# Mutating a minibinder against an Ostreidae leucine-rich repeat protein

The target was the leucine-rich repeat-containing protein C10orf11-like protein from Ostreidae.

Target sequence: MKTLAGFGQYSRRARYEGGDLRFLLDFPQLTCLVLDHNSIESHVKIAAAPNLQTLWVNHNKIKNLGLFISTLCKSCPNLKYLSMMNNEAAPSYFNGGTYQQYADYRHFVIAHFPKLEMLDDKKIEDSERSEAKRIYGRKAIPRNVTATRSILESTKP

Starting binder: MKMIFITQLGDDETVVIELEPSGSPEDIIEVLEEKIEEVKEASDRLKGILDSLRRAVRLYRELARE

Predicted structure:
Amino acid sequence: MKTLAGFGQYSRRARYEGGDLRFLLDFPQLTCLVLDHNSIESHVKIAAAPNLQTLWVNHNKIKNLGLFISTLCKSCPNLKYLSMMNNEAAPSYFNGGTYQQYADYRHFVIAHFPKLEMLDDKKIEDSERSEAKRIYGRKAIPRNVTATRSILESTKP
Amino acid sequence: MKMIFITQLGDDETVVIELEPSGSPEDIIEVLEEKIEEVKEASDRLKGILDSLRRAVRLYRELARE
Repeated sequence: MKTLAGFGQYSRRARYEGGDLRFLLDFPQLTCLVLDHNSIESHVKIAAAPNLQTLWVNHNKIKNLGLFISTLCKSCPNLKYLSMMNNEAAPSYFNGGTYQQYADYRHFVIAHFPKLEMLDDKKIEDSERSEAKRIYGRKAIPRNVTATRSILESTKP
Repeated sequence: MKMIFITQLGDDETVVIELEPSGSPEDIIEVLEEKIEEVKEASDRLKGILDSLRRAVRLYRELARE
């Protein structure tokens, strides 16, 4: 291993400018990206990375789950492995979150990534994916029936 | 397969590790284990530099007392 000083043979230049991930345009074949401990915030700009399967952003400063996940799922739709532990946006036992908040968080993320297999070092169970679909998926609504669908969309913000 | 690890070592210093391991999970593990050993050696050197900085502070504190 060499740090940035060892650019020649074993590392490729990456122009990471804290707070955005536009450098991903330079790596269309990238499949695994680890950005733990990088002070990334919820508003981060993320260039399209369709081949990215693994993203770790543990120990960052992501506070707004909805904003981050909406950006990420558009730019990285084929993620299989995501880890974002130790961010305010990811409630857990270790940051004072309840089990219900933790479960709600997992269902929300799962609903946005159809190919996700693991979140925060825990495999995604079929039951979790079914529940995410029930909470965040659109129900087929007969045209002659009232707006029962809105009940499913009125979960927590 | 291409893998990139990025972390910051302060305001203006960024560490980038780029790996292109081939194929099998076993091959990927071998590459990662070699990199782990290299990173451990670099970490030990940084700890040594930290100790040297602490000694330098002590020296200049003594010089400032005159």

None of these binders was made or tested, so every structure and binding effect here is a prediction.

## Round 1: Q to V at position 8

Binder Q8, on the first strand, made a backbone hydrogen bond to target N38. Applied to the starting design, valine was predicted to disfavor binding. No reliable pose emerged, which the contacts did not explain, since valine keeps the same backbone groups.

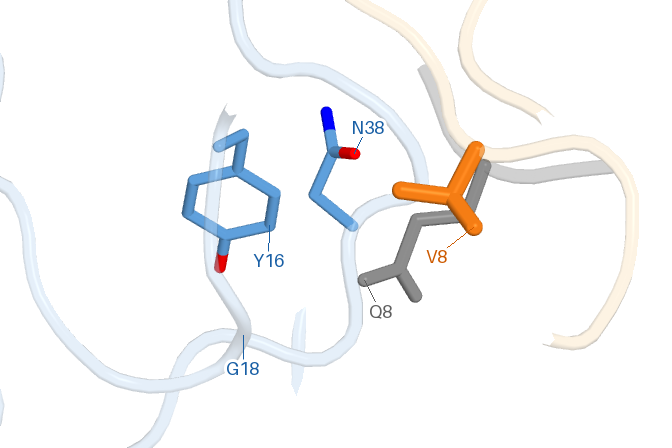
Q to V at position 8 near target Y16, G18 and N38, with the old side chain gray, the new one orange and target residues blue. Each close-up shows one of several predicted models, with close polar atoms joined by dashes; the text counts only contacts that most of the models share.

## Round 2: G to D at position 48

Next came G48, in the binder's second helix, with no steady target contact. Aspartate didn't change predicted binding. It found no partner either, probably leaving the interface indifferent to its charge.

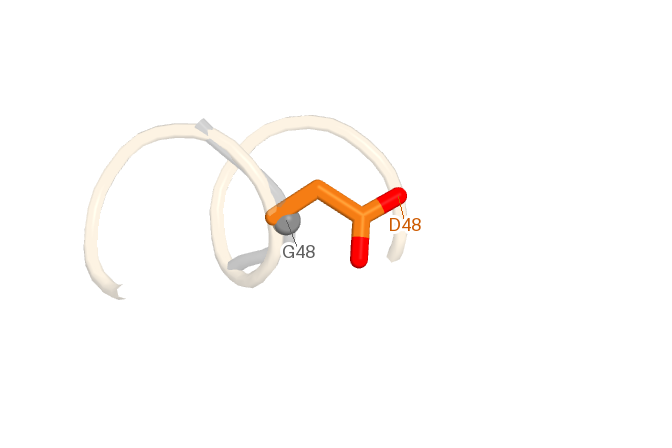
G to D at position 48, with no target residue close enough to draw.

## Round 3: M to Y at position 3, E to D at position 38

Binder M3, on the first strand, lay against target C32, while E38, in the first helix, grazed target K2. The computed verdict was reduced binding. The model could not place this variant confidently. A rigid ring may fit worse than flexible methionine, but neither mutation was tried alone.

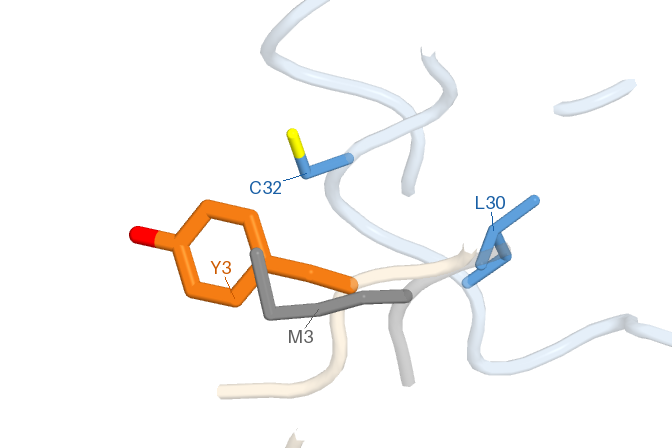
M to Y at position 3, with target L30 and C32.

## Round 4: K to L at position 2

Binder K2 rested on target F27 and L30, paired backbones with T31 and C32, and made a further hydrogen bond to T31. Leucine strengthened predicted binding, and this design became the parent. The pose shifted and the extra bond disappeared, but the packing and pairing stayed. An uncharged, greasy side chain likely suited that hydrophobic patch better.

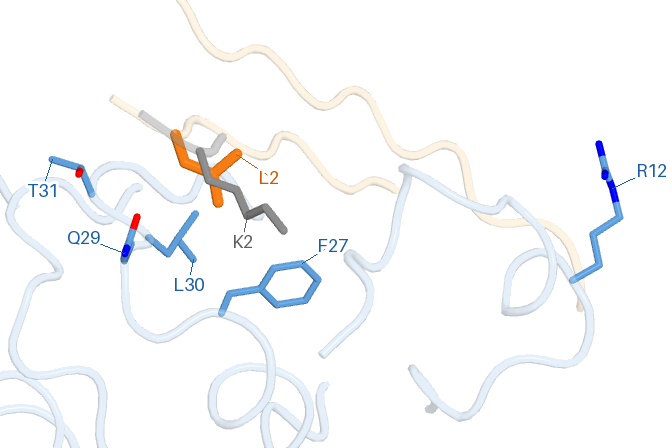
K to L at position 2, with target F27, Q29, L30 and T31.

## Round 5: Q to E at position 8, E to Q at position 66

Binder Q8 now leaned on target Y16 as well as bonding to N38, while the terminal E66 had no steady partner. The variant's modelled binding paralleled the parent's. Despite a shift in pose, E8 kept both contacts, plausibly because glutamate shares glutamine's shape. Q66 stayed free.

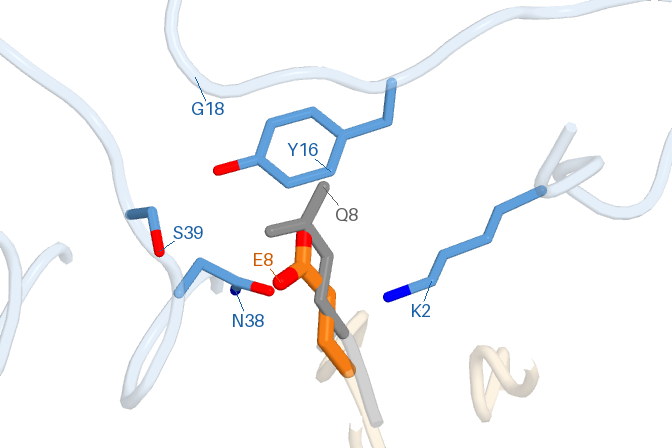
Q to E at position 8, with target Y16, N38 and S39.

## Round 6: M to Y at position 1, L to F at position 2

The binder's M1 touched target T31, and its L2 sat on F27 and L30 while pairing with T31 and C32. With both mutations, predicted binding headed downward. The pose became uncertain. Two rings may have crowded the start of the strand, though either could have been responsible.

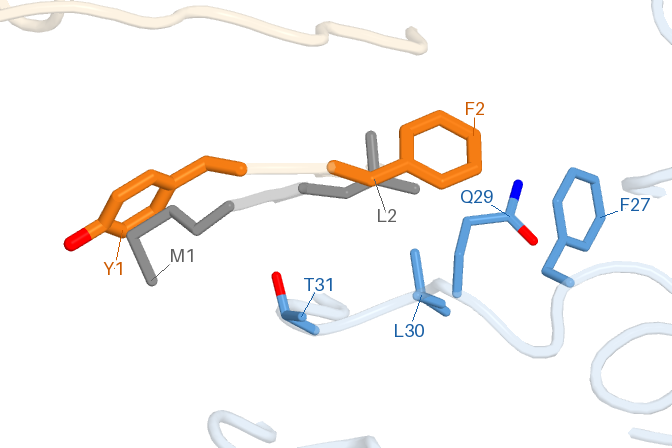
M to Y at position 1 and L to F at position 2, with target F27, L30 and T31.

## Round 7: I to N at position 4, V to F at position 16

Binder I4 nestled against target F27, L30 and L33 and paired backbones with C32 and V34. V16, on the binder's second strand, only brushed target L4. Applied to the parent, these mutations strongly disfavored modelled binding. No dependable pose remained. Burying a polar amide among hydrophobic residues was a likely cost, although the bulkier F16 could also have contributed.

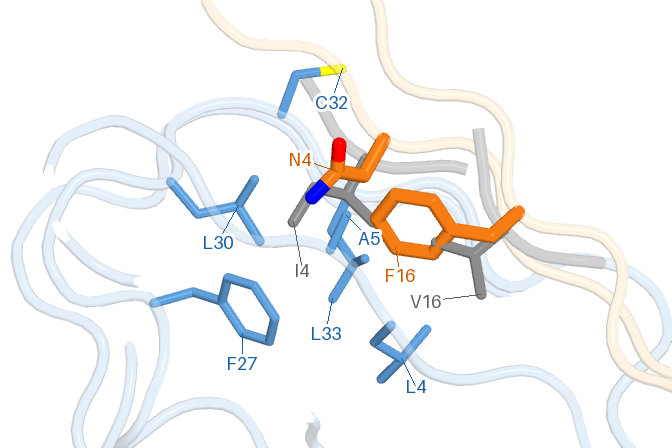
I to N at position 4 and V to F at position 16, with target L4, F27, L30 and L33.

## Round 8: T to N at position 7

On the binder's first strand, T7 hydrogen-bonded to the backbone of target H37. Asparagine hurt predicted binding. The model settled on no clear pose, perhaps because asparagine, which tends to favor turns over strands, fitted this arrangement poorly.

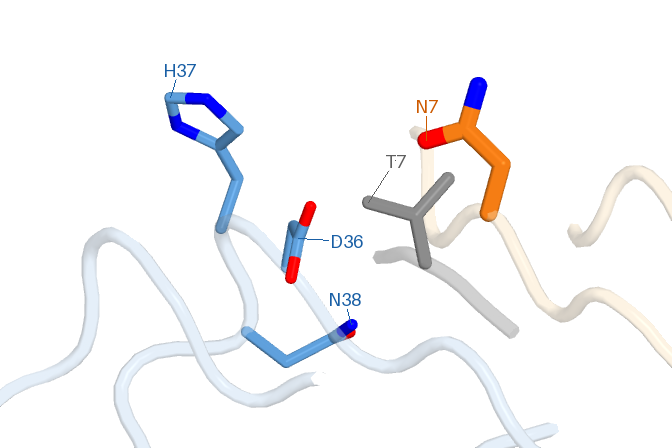
T to N at position 7, with target D36, H37 and N38.

## Round 9: T to M at position 7

This mutation replaced the same threonine, still bonded to target H37 in the parent. The predicted verdict was unchanged binding. The pose moved and methionine packed against H37, suggesting that nonpolar contact could stand in for the hydrogen bond.

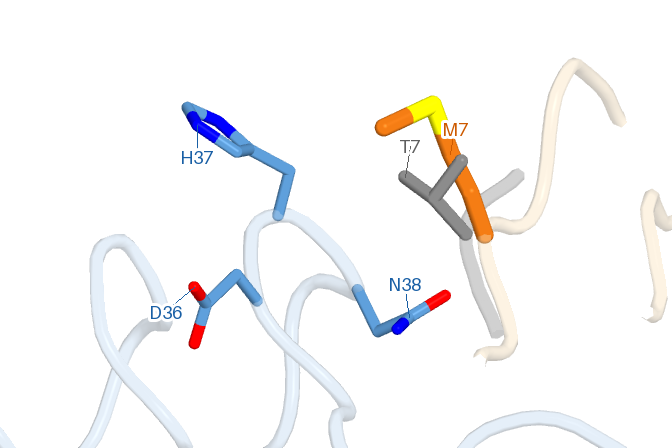
T to M at position 7, with target D36, H37 and N38.

## Round 10: F to Y at position 5

Binder F5, midway along the first strand, rested on target V34. Tyrosine weakened predicted binding. No trustworthy pose was found, and the added hydroxyl may have lacked room or a polar partner.

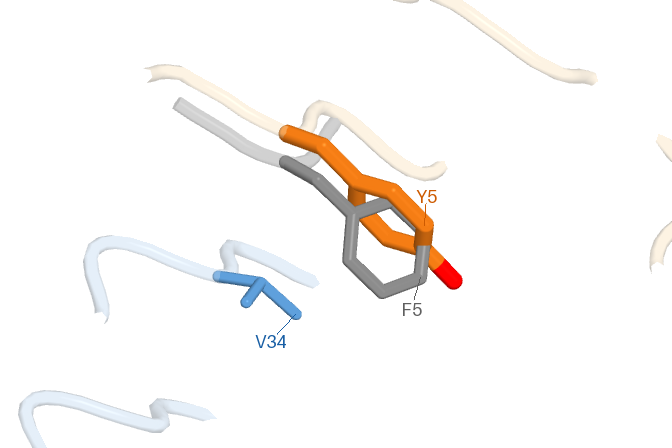
F to Y at position 5, with target V34.

## Round 11: L to Y at position 46

L46, in the loop between the binder's helices, had no lasting target contact. The tyrosine variant far outperformed the parent in predicted binding and replaced it. In a shifted pose, Y46 and binder I17 both packed against target F7. Binder Q8 also gained a backbone pairing with target H37 and packing against N38. The new ring probably helped enclose F7, steadying the wider interface.

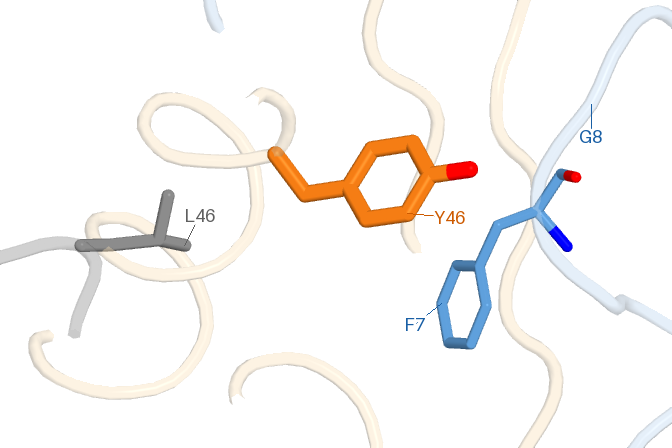
L to Y at position 46, with target F7 and G8 and the old binder laid onto the new pose.

## Round 12: D to G at position 12, E to Y at position 62

D12, on the binder's second strand, had no steady partner, and E62, in its second helix, skimmed target K123. Predicted binding moved upward, making this the new parent. Y62 packed against target M118, while G12 stayed out of contact. A ring meeting methionine offered a plausible explanation, but the two mutations were never separated.

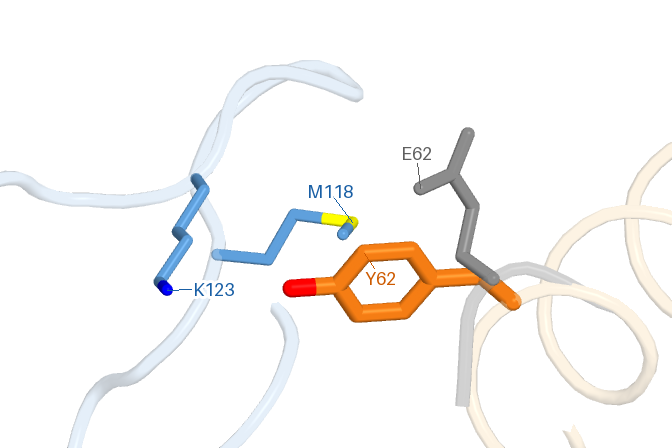
E to Y at position 62, with target M118 and K123.

## Round 13: T to N at position 7

By now, binder T7 only grazed target D36, H37 and N38. Applied to this parent, asparagine was predicted to be binding-neutral. It hydrogen-bonded to the backbone of D36. The contrast with round 8 suggested that the newer interface depended less on this position.

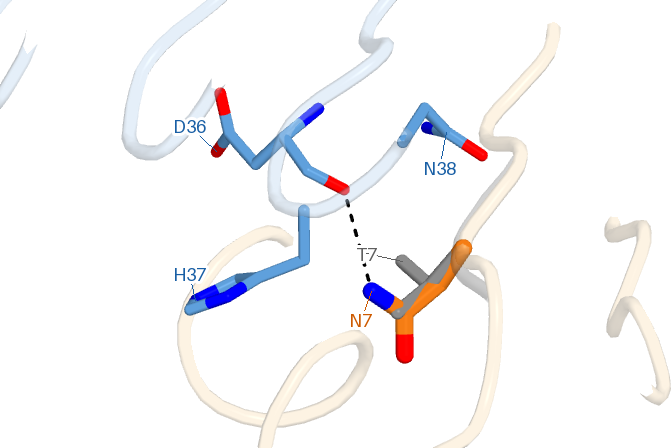
T to N at position 7, with target D36, H37 and N38.

## Round 14: L to A at position 59, E to L at position 66

In the binder's second helix, L59 lay across target W56 and Y81, while E66 remained free. The pair hurt modelled binding. A59 still touched W56 but lost Y81, and L66 found no partner. Reduced cover over the aromatic patch was the likelier cause, though it was not isolated.

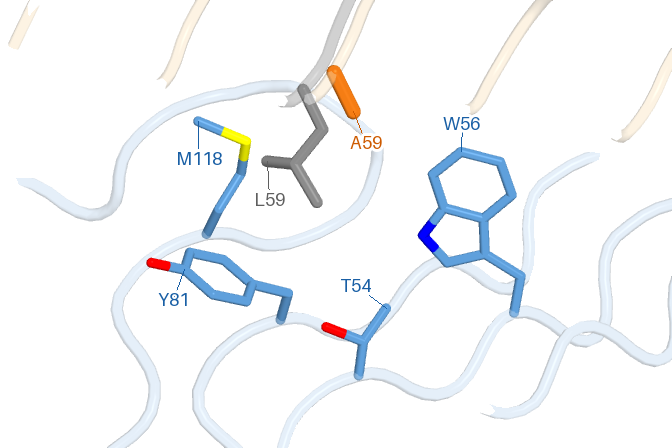
L to A at position 59, with target T54, W56, Y81 and M118.

## Round 15: T to N at position 7, E to R at position 30

Binder T7 lightly touched target D36, H37 and N38, and E30, in the first helix, had no steady contact. The computed verdict was unchanged binding. N7 again bonded to the D36 backbone. R30 engaged nothing, probably explaining why the charge reversal mattered little.

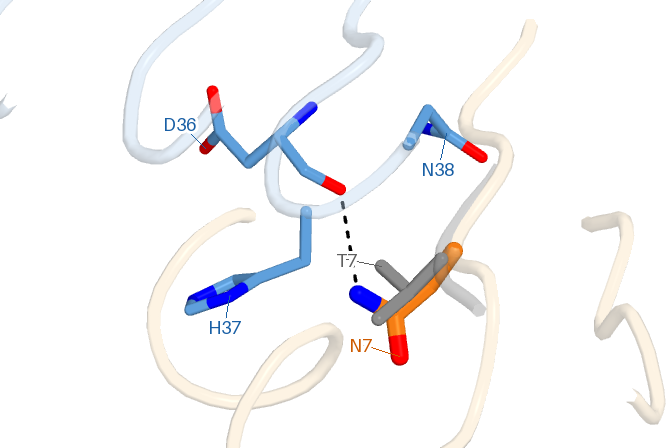
T to N at position 7, with target D36, H37 and N38.

## Round 16: T to I at position 14

T14, on the binder's second strand, brushed target M1 and K2. Isoleucine left predicted binding about where it was. I14 packed against target Y16, and binder E18 gained packing and a hydrogen bond with target R12, but binder Q8 lost its packing against N38. These changes may have cancelled out.

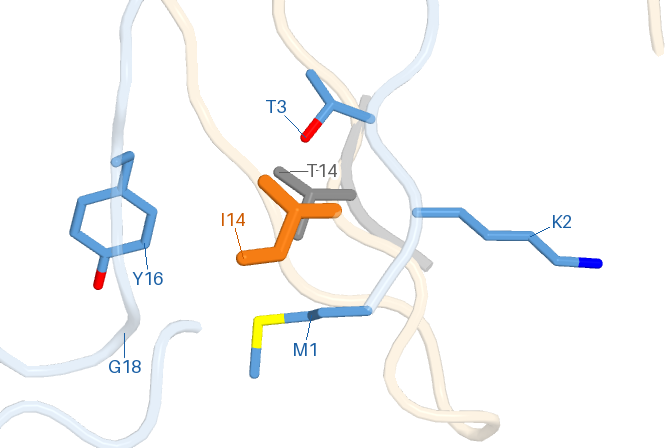
T to I at position 14, with target M1, K2, T3 and Y16.

## Round 17: T to N at position 7, T to I at position 14

Both binder threonines made only glancing contact, T7 near target H37 and T14 near target M1 and K2. The variant's predicted binding matched the parent's. N7 bonded to the D36 backbone, while I14 packed against target Y16 and paired backbones with T3. These peripheral additions apparently counted for little.

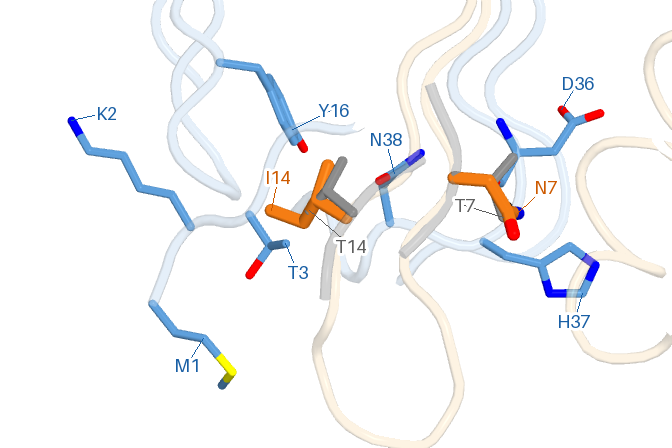
T to N at position 7 and T to I at position 14, with target T3, Y16, D36 and H37.

## The final design

The best design came from round 12, with a confidently modelled interface and far better predicted binding than the start. It carried K to L at position 2, D to G at position 12, L to Y at position 46 and E to Y at position 62.

Final binder: MLMIFITQLGDGETVVIELEPSGSPEDIIEVLEEKIEEVKEASDRYKGILDSLRRAVRLYRYLARE

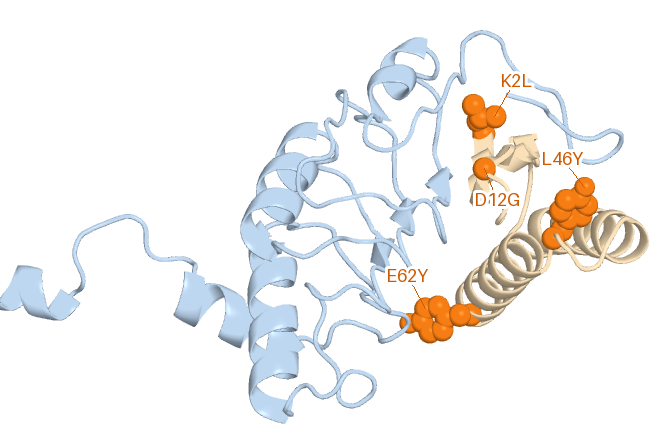
The whole final complex, with the target pale blue, the binder pale orange and side chains that differ from the start as orange spheres.

## What this target wants

The predictions favored a hydrophobic binder strand pairing with the target's backbone around T31 to V34. Binder L2, I4 and I6 covered the patch around target F23, F27 and L30, while M3 and F5 lay on target C32 and V34.

They also favored surrounding target F7. Tyrosine at binder position 46 gave the largest predicted gain, joining I17, K35, E38, V39 and A42 around that ring.

On the second helix, the models favored sizeable hydrophobic side chains, with L59 and L63 over the target's W56 and Y81 patch and Y62 on target M118. Polar support came from binder S52 bonding to target D36 and from R55 bonding to target S83 and forming a salt bridge with D121, although neither was mutated.

The predictions argued against valine at binder position 8 and tyrosine at 5. Less certainly, because the mutations came in pairs, they discouraged rings at positions 1 to 3 and 16, a polar residue at 4 and a small one at 59. Mutations at 14, 30 and 48 made little predicted difference, as did asparagine at 7 in the final design.